Student: What chemical problem does a binder face on this target, the C-terminal domain-containing protein of the M10 metallopeptidase family from Roseobacteraceae?

Tutor: The site combines an exposed strand edge, phenylalanines, glycine-rich loops and many acidic side chains. A binder must cover the greasy parts without stranding polar groups that would otherwise pair with water. All structures and binding changes here come from a prediction model, not from experiments.

Student: These are the sequences.

Target: MPRGGNGNGGNGGGGSTGGTIRGSNRDDFLFGSSADELIFGRRGDDTIDAGAGSDTVTGGSGADVFVVGPDTDRLVITDFEDGIDQIDVSAFGINPANPFGGQYVGYLADADGDTILQFFDTMSGDMLAEVVLEDFNYTQIDQSDYIF

Starting binder: DREKVFRFRAPSGRTVIINRDALREAARALRSSDPADRRRARNLLRFVARQLRDAGALDSPEFLAMRRRYLRRPPSELLGSPEGVLVAAAREAQ

The two are predicted to dock like this:
């Protein structure tokens, strides 16, 4: 296992943990690793790419953008704000006018008061990303919540 | 190390924050036998470099210090890319 500045493992899961990443009160770009991270954007309009692994992100105040792509694995967003925050899915190349015609597809599911977004490779059938919007009603989702 | 990130504060006030392990992963993936891994690593490094450039953070004290520390060349002789500086920094930290 490579040694980094923080070699701490095992917190909250069976894989390696990336620990905690905190933004500033400015508009930040935050980039995570493949480890399981807790990420706090804090104040400001932040752009957060948590990377691979099972990550939990709190955007904080402001209009935040959560980047999701084919390498995301699992992302939990604890405080997604309808009409304010967005999920950037542009890495999948999905055409919203023909959302099932490409290499990747996304699905929306309801899970006991959470909303789950799932993204699949259409050729292999593999799920590449699962995004959980904690305590978020799926009926609030529309195309304005995404960046294609 | 108590800090797991590189922080680059641009004169504009914008900040780019990069997990150190993300750069190590990219640096390692550039050596992968799988061309898809190499391509993904290049794309990540270009994206990060673009954010640094667009934010004006390539002129940040943190980035300039990184450049001086990891390339070990007089600035007038170096035309290295921001991607190359990030990779060099990631490899030195191993």
């Amino acid at each position: 296992m490579p040694r980094g500045g923080n070699g701490n493992g095992g917190n909250g899961g069976g894989g390696s943990t990336g620990g905690t990443i905190r933004g500033s009160n400015r508009d930040d770009f935050l980039f995570g690793s493949s480890a399981d991270e807790l990420i706090f954007g804090r104040r400001g309009d932040d752009t957060i790419d948590a990377g691979a692994g099972s990550d939990t992100v709190t955007g904080g105040s402001g209009a935040d953008v959560f980047v999701v792509g084919p390498d995301t694995d699992r992302l939990v967003i604890t405080d997604f704000e309808d009409g304010i925050d967005q999920i950037d899915v542009s890495a999948f190349g999905i055409n919203p006018a023909n959302p099932f015609g490409g290499q990747y597809v996304g699905y929306l599911a309801d899970a006991d008061g959470d909303t789950i977004l799932q993204f699949f490779d259409t050729m292999s059938g593999d799920m590449l990303a699962e995004v959980v919007l904690e305590d978020f009603n799926y009926t609030q989702i529309d195309q304005s919540d995404y960046i294609f | 190390d108590r800090e797991k990130v590189f922080r680059f504060r641009a004169p504009s006030g914008r900040t780019v924050i990069i997990n150190r392990d993300a750069l190590r992963e990219a640096a390692r993936a550039l050596r992968s036998s799988d061309p898809a891994d190499r391509r993904r690593a290049r794309n990540l490094l270009r994206f990060v470099a673009r954010q640094l450039r667009d934010a004006g953070a390539l002129d940040s004290p943190e980035f300039l210090a990184m450049r001086r520390r990891y390339l070990r060349r007089p600035p007038s002789e170096l035309l290295g890319s921001p991607e190359g500086v990030l990779v060099a920094a990631a490899r030195e930290a191993q």

How does this 94-residue minibinder sit?

Tutor: Its second strand pairs with the backbone of target F29 and F31, its first helix meets target S33 and S34, and its second helix covers the two phenylalanines. It is our initial baseline, and every substitution is in the binder.

Student: What does R28→K do?

Tutor: Predicted binding is about the same, so the baseline stays. R28, in the first helix, has no steady target contact, and lysine keeps its charge. The variant has no reliable pose to interpret.

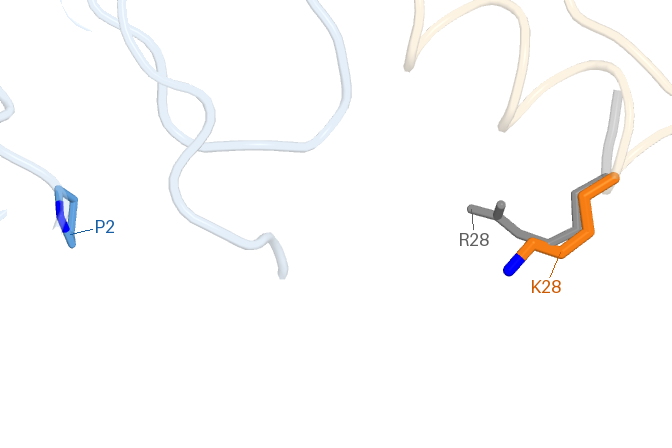
R28→K near target P2, with the old side chain gray, the new one orange and target residues blue. Each close-up shows one of several predicted models, with close polar atoms joined by dashes; the description keeps to bonds found in a majority of the models.

Student: And I18→F + Q51→D?

Tutor: This design is predicted to bind worse. I18, on the second strand, rests on target F31, and Q51, in the second helix, on target F29. A larger ring might crowd the first contact, and aspartate might suit the acidic surroundings poorly, but the pose is uncertain and neither substitution is isolated.

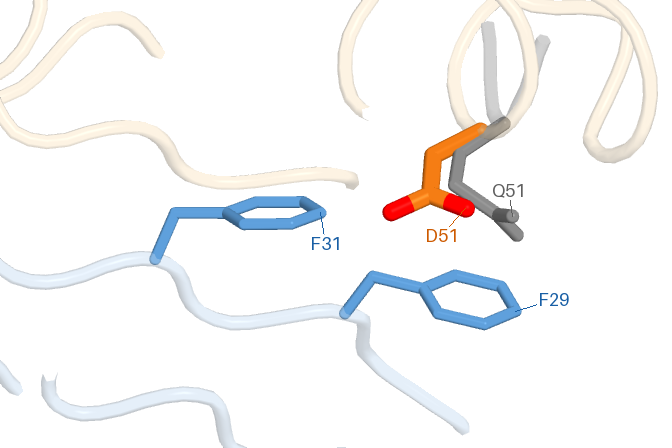
Q51→D, overlaid on the earlier pose, with target F29 and F31.

Student: What about R24→T + E25→P in the first helix?

Tutor: Predicted binding is weaker. R24 has no lasting contact, but E25 hydrogen bonds to the side chain and backbone of target S34. Proline cannot replace those bonds and may distort the helix, though the model settles on no pose and threonine could contribute.

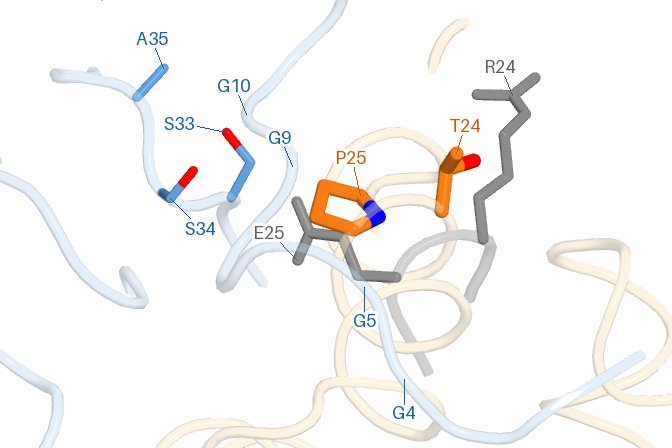
R24→T + E25→P near target S33, S34 and A35.

Student: How does R9→L fare?

Tutor: It is predicted to improve binding greatly and becomes the baseline. On the first strand, R9 holds a positive charge close to target R26, whereas leucine packs against that residue. The likely benefit is relief of repulsion, along with a nonpolar partner for the arginine's hydrocarbon stem.

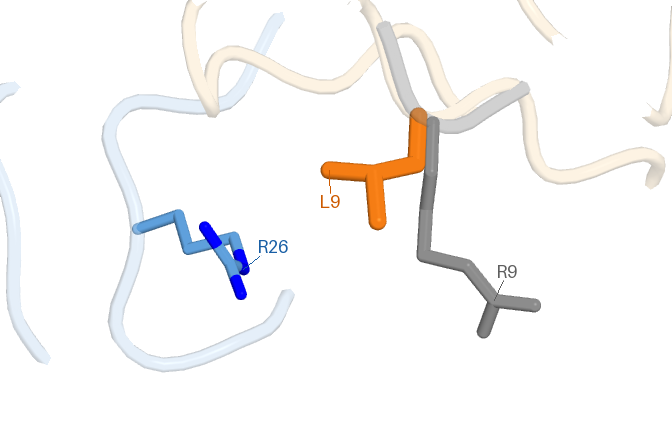
R9→L beside target R26.

Student: What happens with N19→S?

Tutor: It is predicted to bind far worse. N19, on the second strand, pairs with the backbone of target F31, lies against target I21, G32 and S33, and hydrogen bonds to target E37. Serine is probably too short to span that network, although no dependable pose shows this.

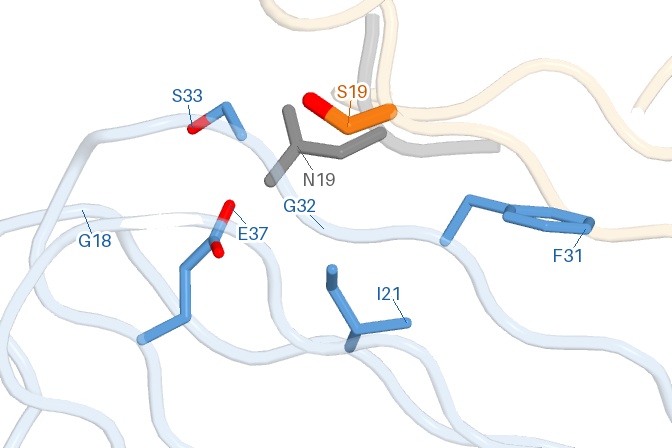
N19→S among target I21, F31, G32, S33 and E37.

Student: And D54→E?

Tutor: Predicted binding is essentially unchanged, and the baseline stands. Neither acid at this second-helix position touches the target consistently.

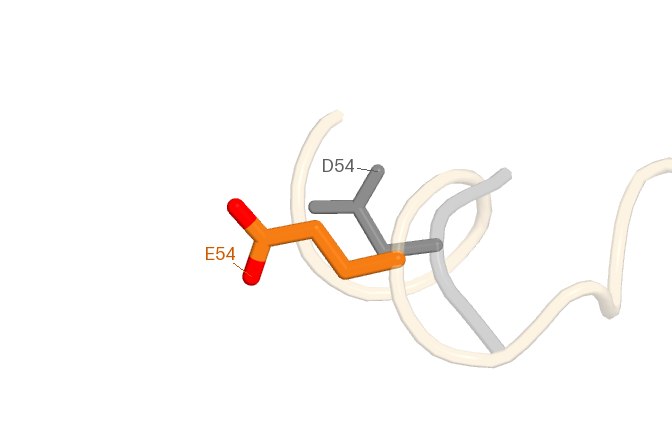
D54→E, with no target residue close enough to draw.

Student: What comes of V48→R + Q51→R?

Tutor: The pair is predicted to improve binding and is carried forward. In the baseline, both second-helix residues touch target F31. R48 keeps that contact and adds salt bridges to target D49 and D71, while R51 lies on target F29 and V67 and forms a salt bridge with target D88. Arginine plausibly fits because its stem covers nonpolar surface while its tip reaches the surrounding acids. Binder L44 also gains contact with target P70 and D71, though some first-strand contacts disappear. This design cannot divide the credit between the arginines.

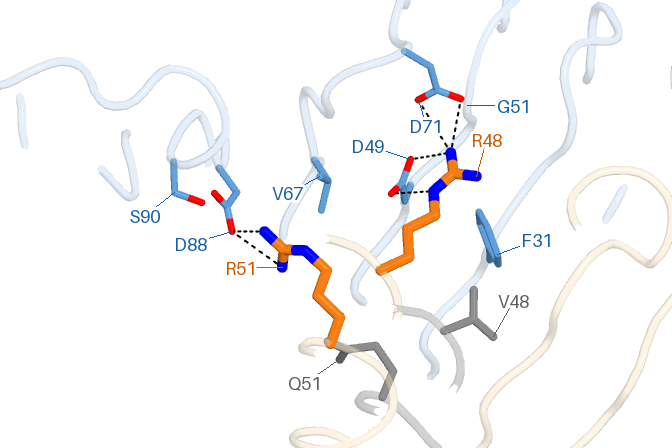
V48→R + Q51→R with target F31, D49, V67, D71 and D88.

Student: What about K4→R + N19→S?

Tutor: Predicted binding is much weaker. In the binder's opening loop, arginine keeps lysine's hydrogen bond to the backbone of target G18. Serine preserves the strand pairing but loses the hydrogen bonds to target S33 and E37 and the packing on target I21. Since N19→S alone is also expected to hurt, it is the likelier cause.

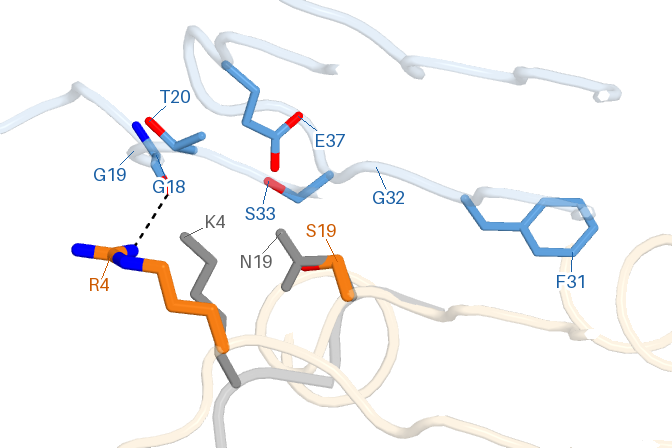
K4→R + N19→S with target G18, F31, G32, S33 and E37.

Student: And I17→F + A22→E?

Tutor: This design is far inferior by the score. I17 pairs with the backbone of target F29 and F31 and tucks its side chain against target G23 and L30. A22, in the first helix, sits on target S33. Both replacements are larger and may not fit, but without a trustworthy pose the blame stays unassigned.

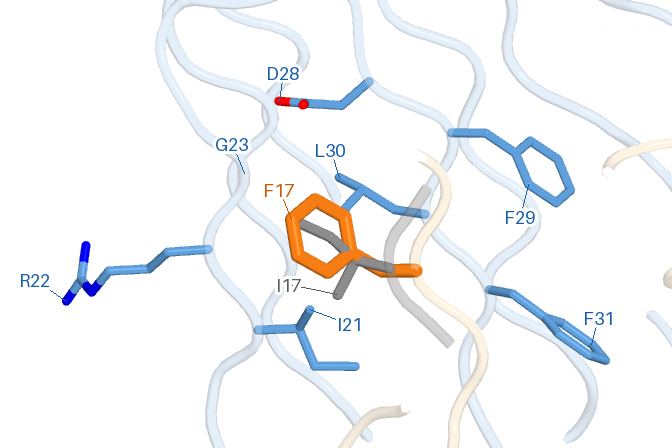
I17→F, overlaid on the earlier pose, with target G23, D28, F29, L30 and F31.

Student: What does D54→E do on the present baseline?

Tutor: Here it is predicted to impair binding severely. Neither residue has a steady target contact, and the only loss is binder L44's packing on target P70, which hardly explains so large a drop. A substitution that looks neutral in one background need not stay so in another.

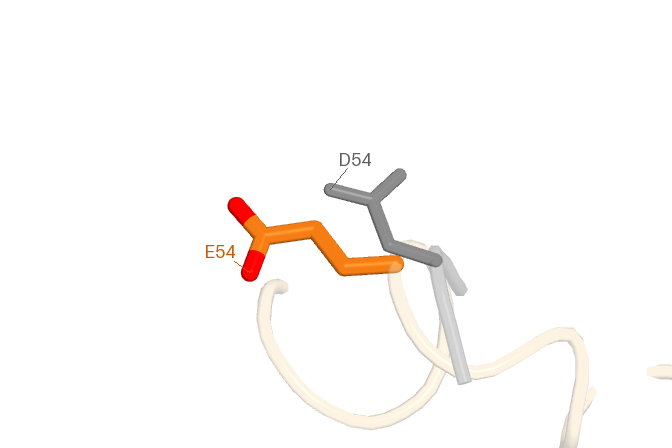
D54→E, with no target residue within drawing range.

Student: How about R91→P?

Tutor: It is expected to help and joins the baseline. This loop position near the binder's end stays off the target with either residue. Elsewhere, binder R14 gains a hydrogen bond to the backbone of target D45 and binder I17 regains target D28, while binder R48 loses its salt bridge to target D71. Proline may stiffen the loop, but any effect appears indirect.

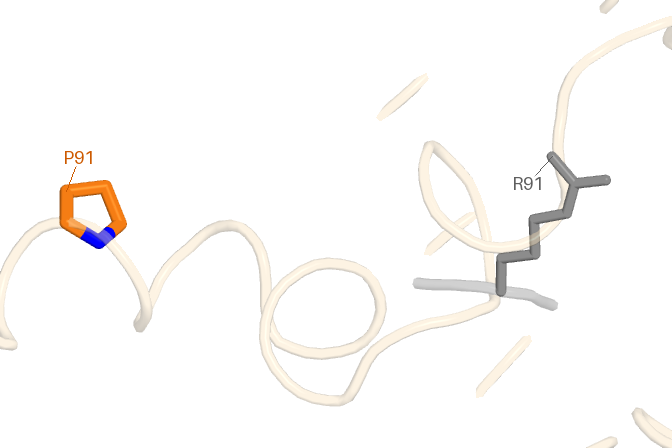
R91→P, with the old binder overlaid on the new pose and no target residue near enough to show.

Student: And L64→Q + R67→Y?

Tutor: Predicted binding is stronger, making this the baseline. Both positions are in the third helix, without steady target contacts before or after. Binder L52 now packs on target F29, perhaps through a small adjustment of the helices, but the contacts do not reveal which substitution matters.

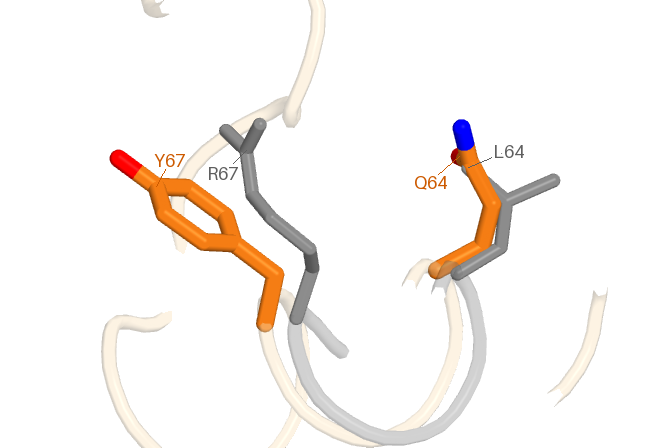
L64→Q + R67→Y, with no target residue close enough to draw.

Student: What follows from A22→P + L86→Y?

Tutor: The design is predicted to bind much worse. A22 touches target S33, while L86, in a loop, has no regular partner on the target. Proline could disturb the first helix, but the variant cannot be placed with confidence, and tyrosine may share responsibility.

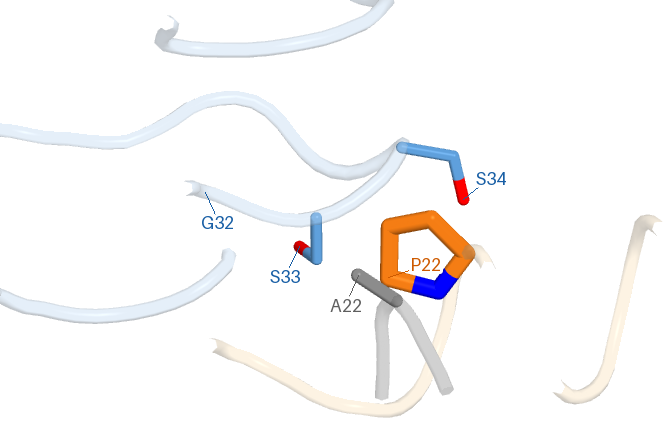
A22→P beside target G32, S33 and S34.

Student: What about N19→P + R48→A?

Tutor: Predicted binding is far weaker. Proline lacks a backbone NH and a polar side chain, and N19's hydrogen bonds to target F31, S33 and E37 disappear. Alanine only grazes target F31, giving up R48's salt bridge to target D49 and its hydrogen bonds to the backbone of target G32 and D49. The pose shifts, and either loss could be responsible.

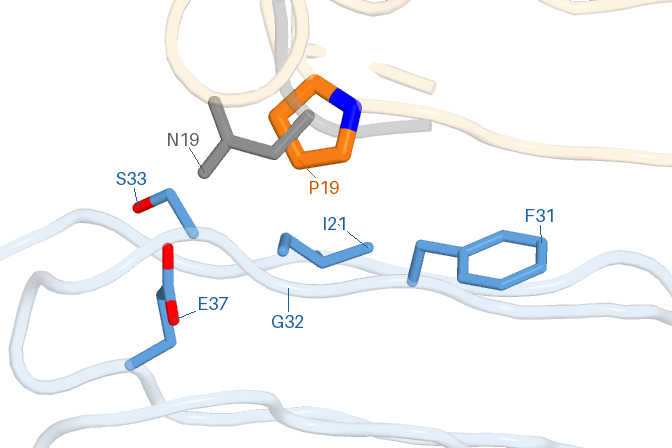
N19→P among target I21, F31, G32, S33 and E37.

Student: And R48→F by itself?

Tutor: It is predicted to impair binding greatly. A ring might in principle stack on target F31, but it cannot supply arginine's salt bridge or hydrogen bonds. No convincing pose emerges, so that explanation is an inference.

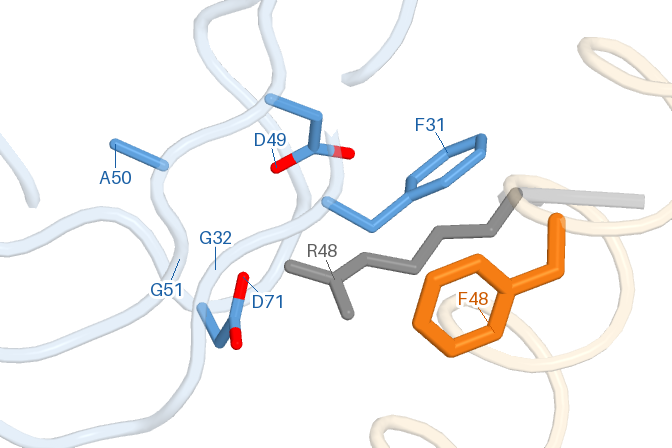
R48→F, overlaid on the earlier pose, with target F31, G32, D49 and D71.

Student: How does D21→S + A22→E come out?

Tutor: It is far inferior by the score, with no secure pose. In the baseline's first helix, D21 just brushes target S33 and A22 packs against it. Every design replacing A22 has much weaker predicted binding, which suggests limited room, though each carries another substitution too.

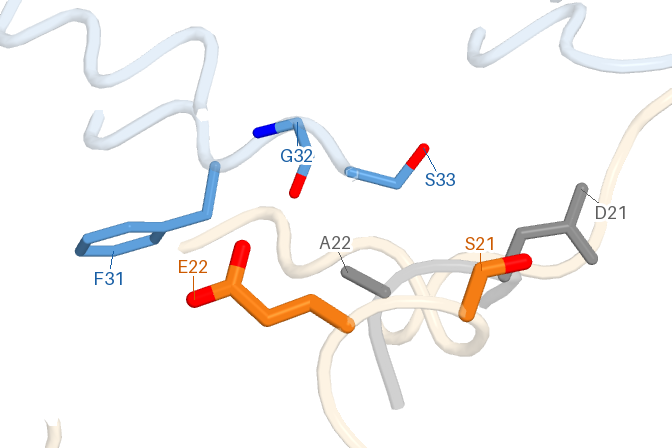
D21→S + A22→E beside target F31, G32 and S33.

Student: What does R48→N do?

Tutor: It is expected to hurt badly. Asparagine still touches target F31 but loses the links to target G32 and D49. The pose moves, and binder R14, L44 and F47 each lose a contact. Polarity alone seems insufficient here without arginine's reach and charge.

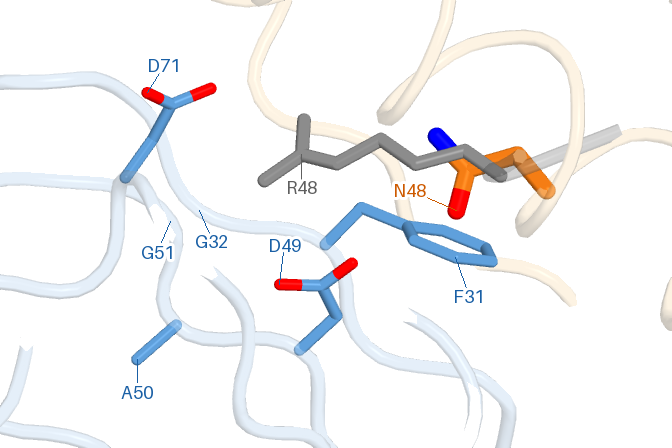
R48→N with target F31, G32, D49 and D71.

Student: And R48→I + R51→M?

Tutor: This design is predicted to bind far worse. Isoleucine touches target F31, and methionine target F29 and F31, but the salt bridges to target D49 and D88 vanish and the binder shifts. Covering the rings apparently does not compensate, although R51's own contribution is not isolated.

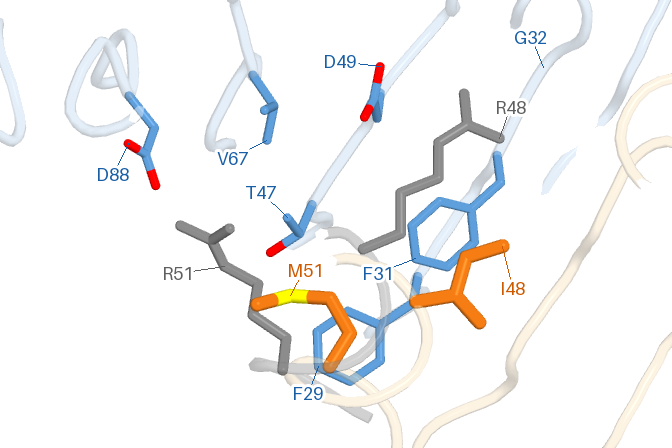
R48→I + R51→M with target F29, F31, D49, V67 and D88.

Student: Which design is best overall?

Tutor: The one carrying R9→L + V48→R + Q51→R + L64→Q + R67→Y + R91→P. It is predicted to bind far better than the start, with a confidently modelled interface.

Its sequence: DREKVFRFLAPSGRTVIINRDALREAARALRSSDPADRRRARNLLRFRARRLRDAGALDSPEFQAMYRRYLRRPPSELLGSPEGVLVAAAPEAQ

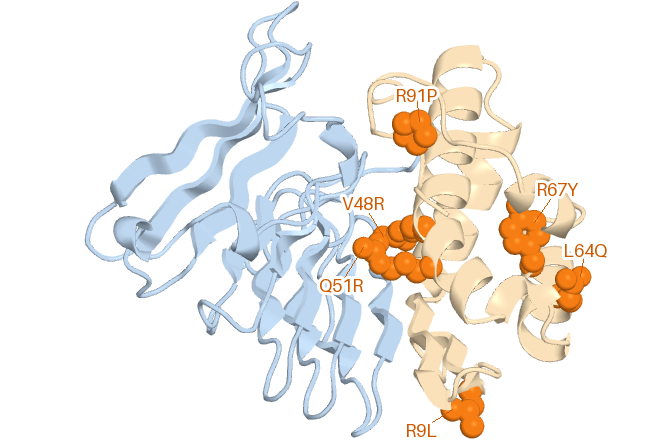
The final complex, with the target pale blue, the binder pale orange and side chains that differ from the start as orange spheres.

Student: So what does this target want from a binder?

Tutor: The predictions favor a strand, running through binder T15, I17 and N19, that pairs with the backbone of target D27, F29 and F31. Asparagine suits position 19, where it also reaches target S33 and E37. Binder I18 and L52 supply nonpolar cover for the phenylalanines, and binder L44 and F47 rest around target P70.

They favor arginine at binder position 48, lying on target F31 and bonding to target G32 and D49. With less direct evidence, they favor another at 51, reaching target D88. Binder position 9 does better with leucine than with a positive charge facing target R26. A small residue at binder position 22 and a hydrogen-bonding glutamate at 25 appear to suit target S33 and S34.

The predictions argue against shortening N19, replacing R48 with shorter or uncharged residues and, more tentatively, adding bulk at binder positions 17, 18 or 22 or proline in the contacting strand or first helix. They also favor the retained substitutions at 64, 67 and 91 and keeping D54, for reasons the contacts leave unexplained.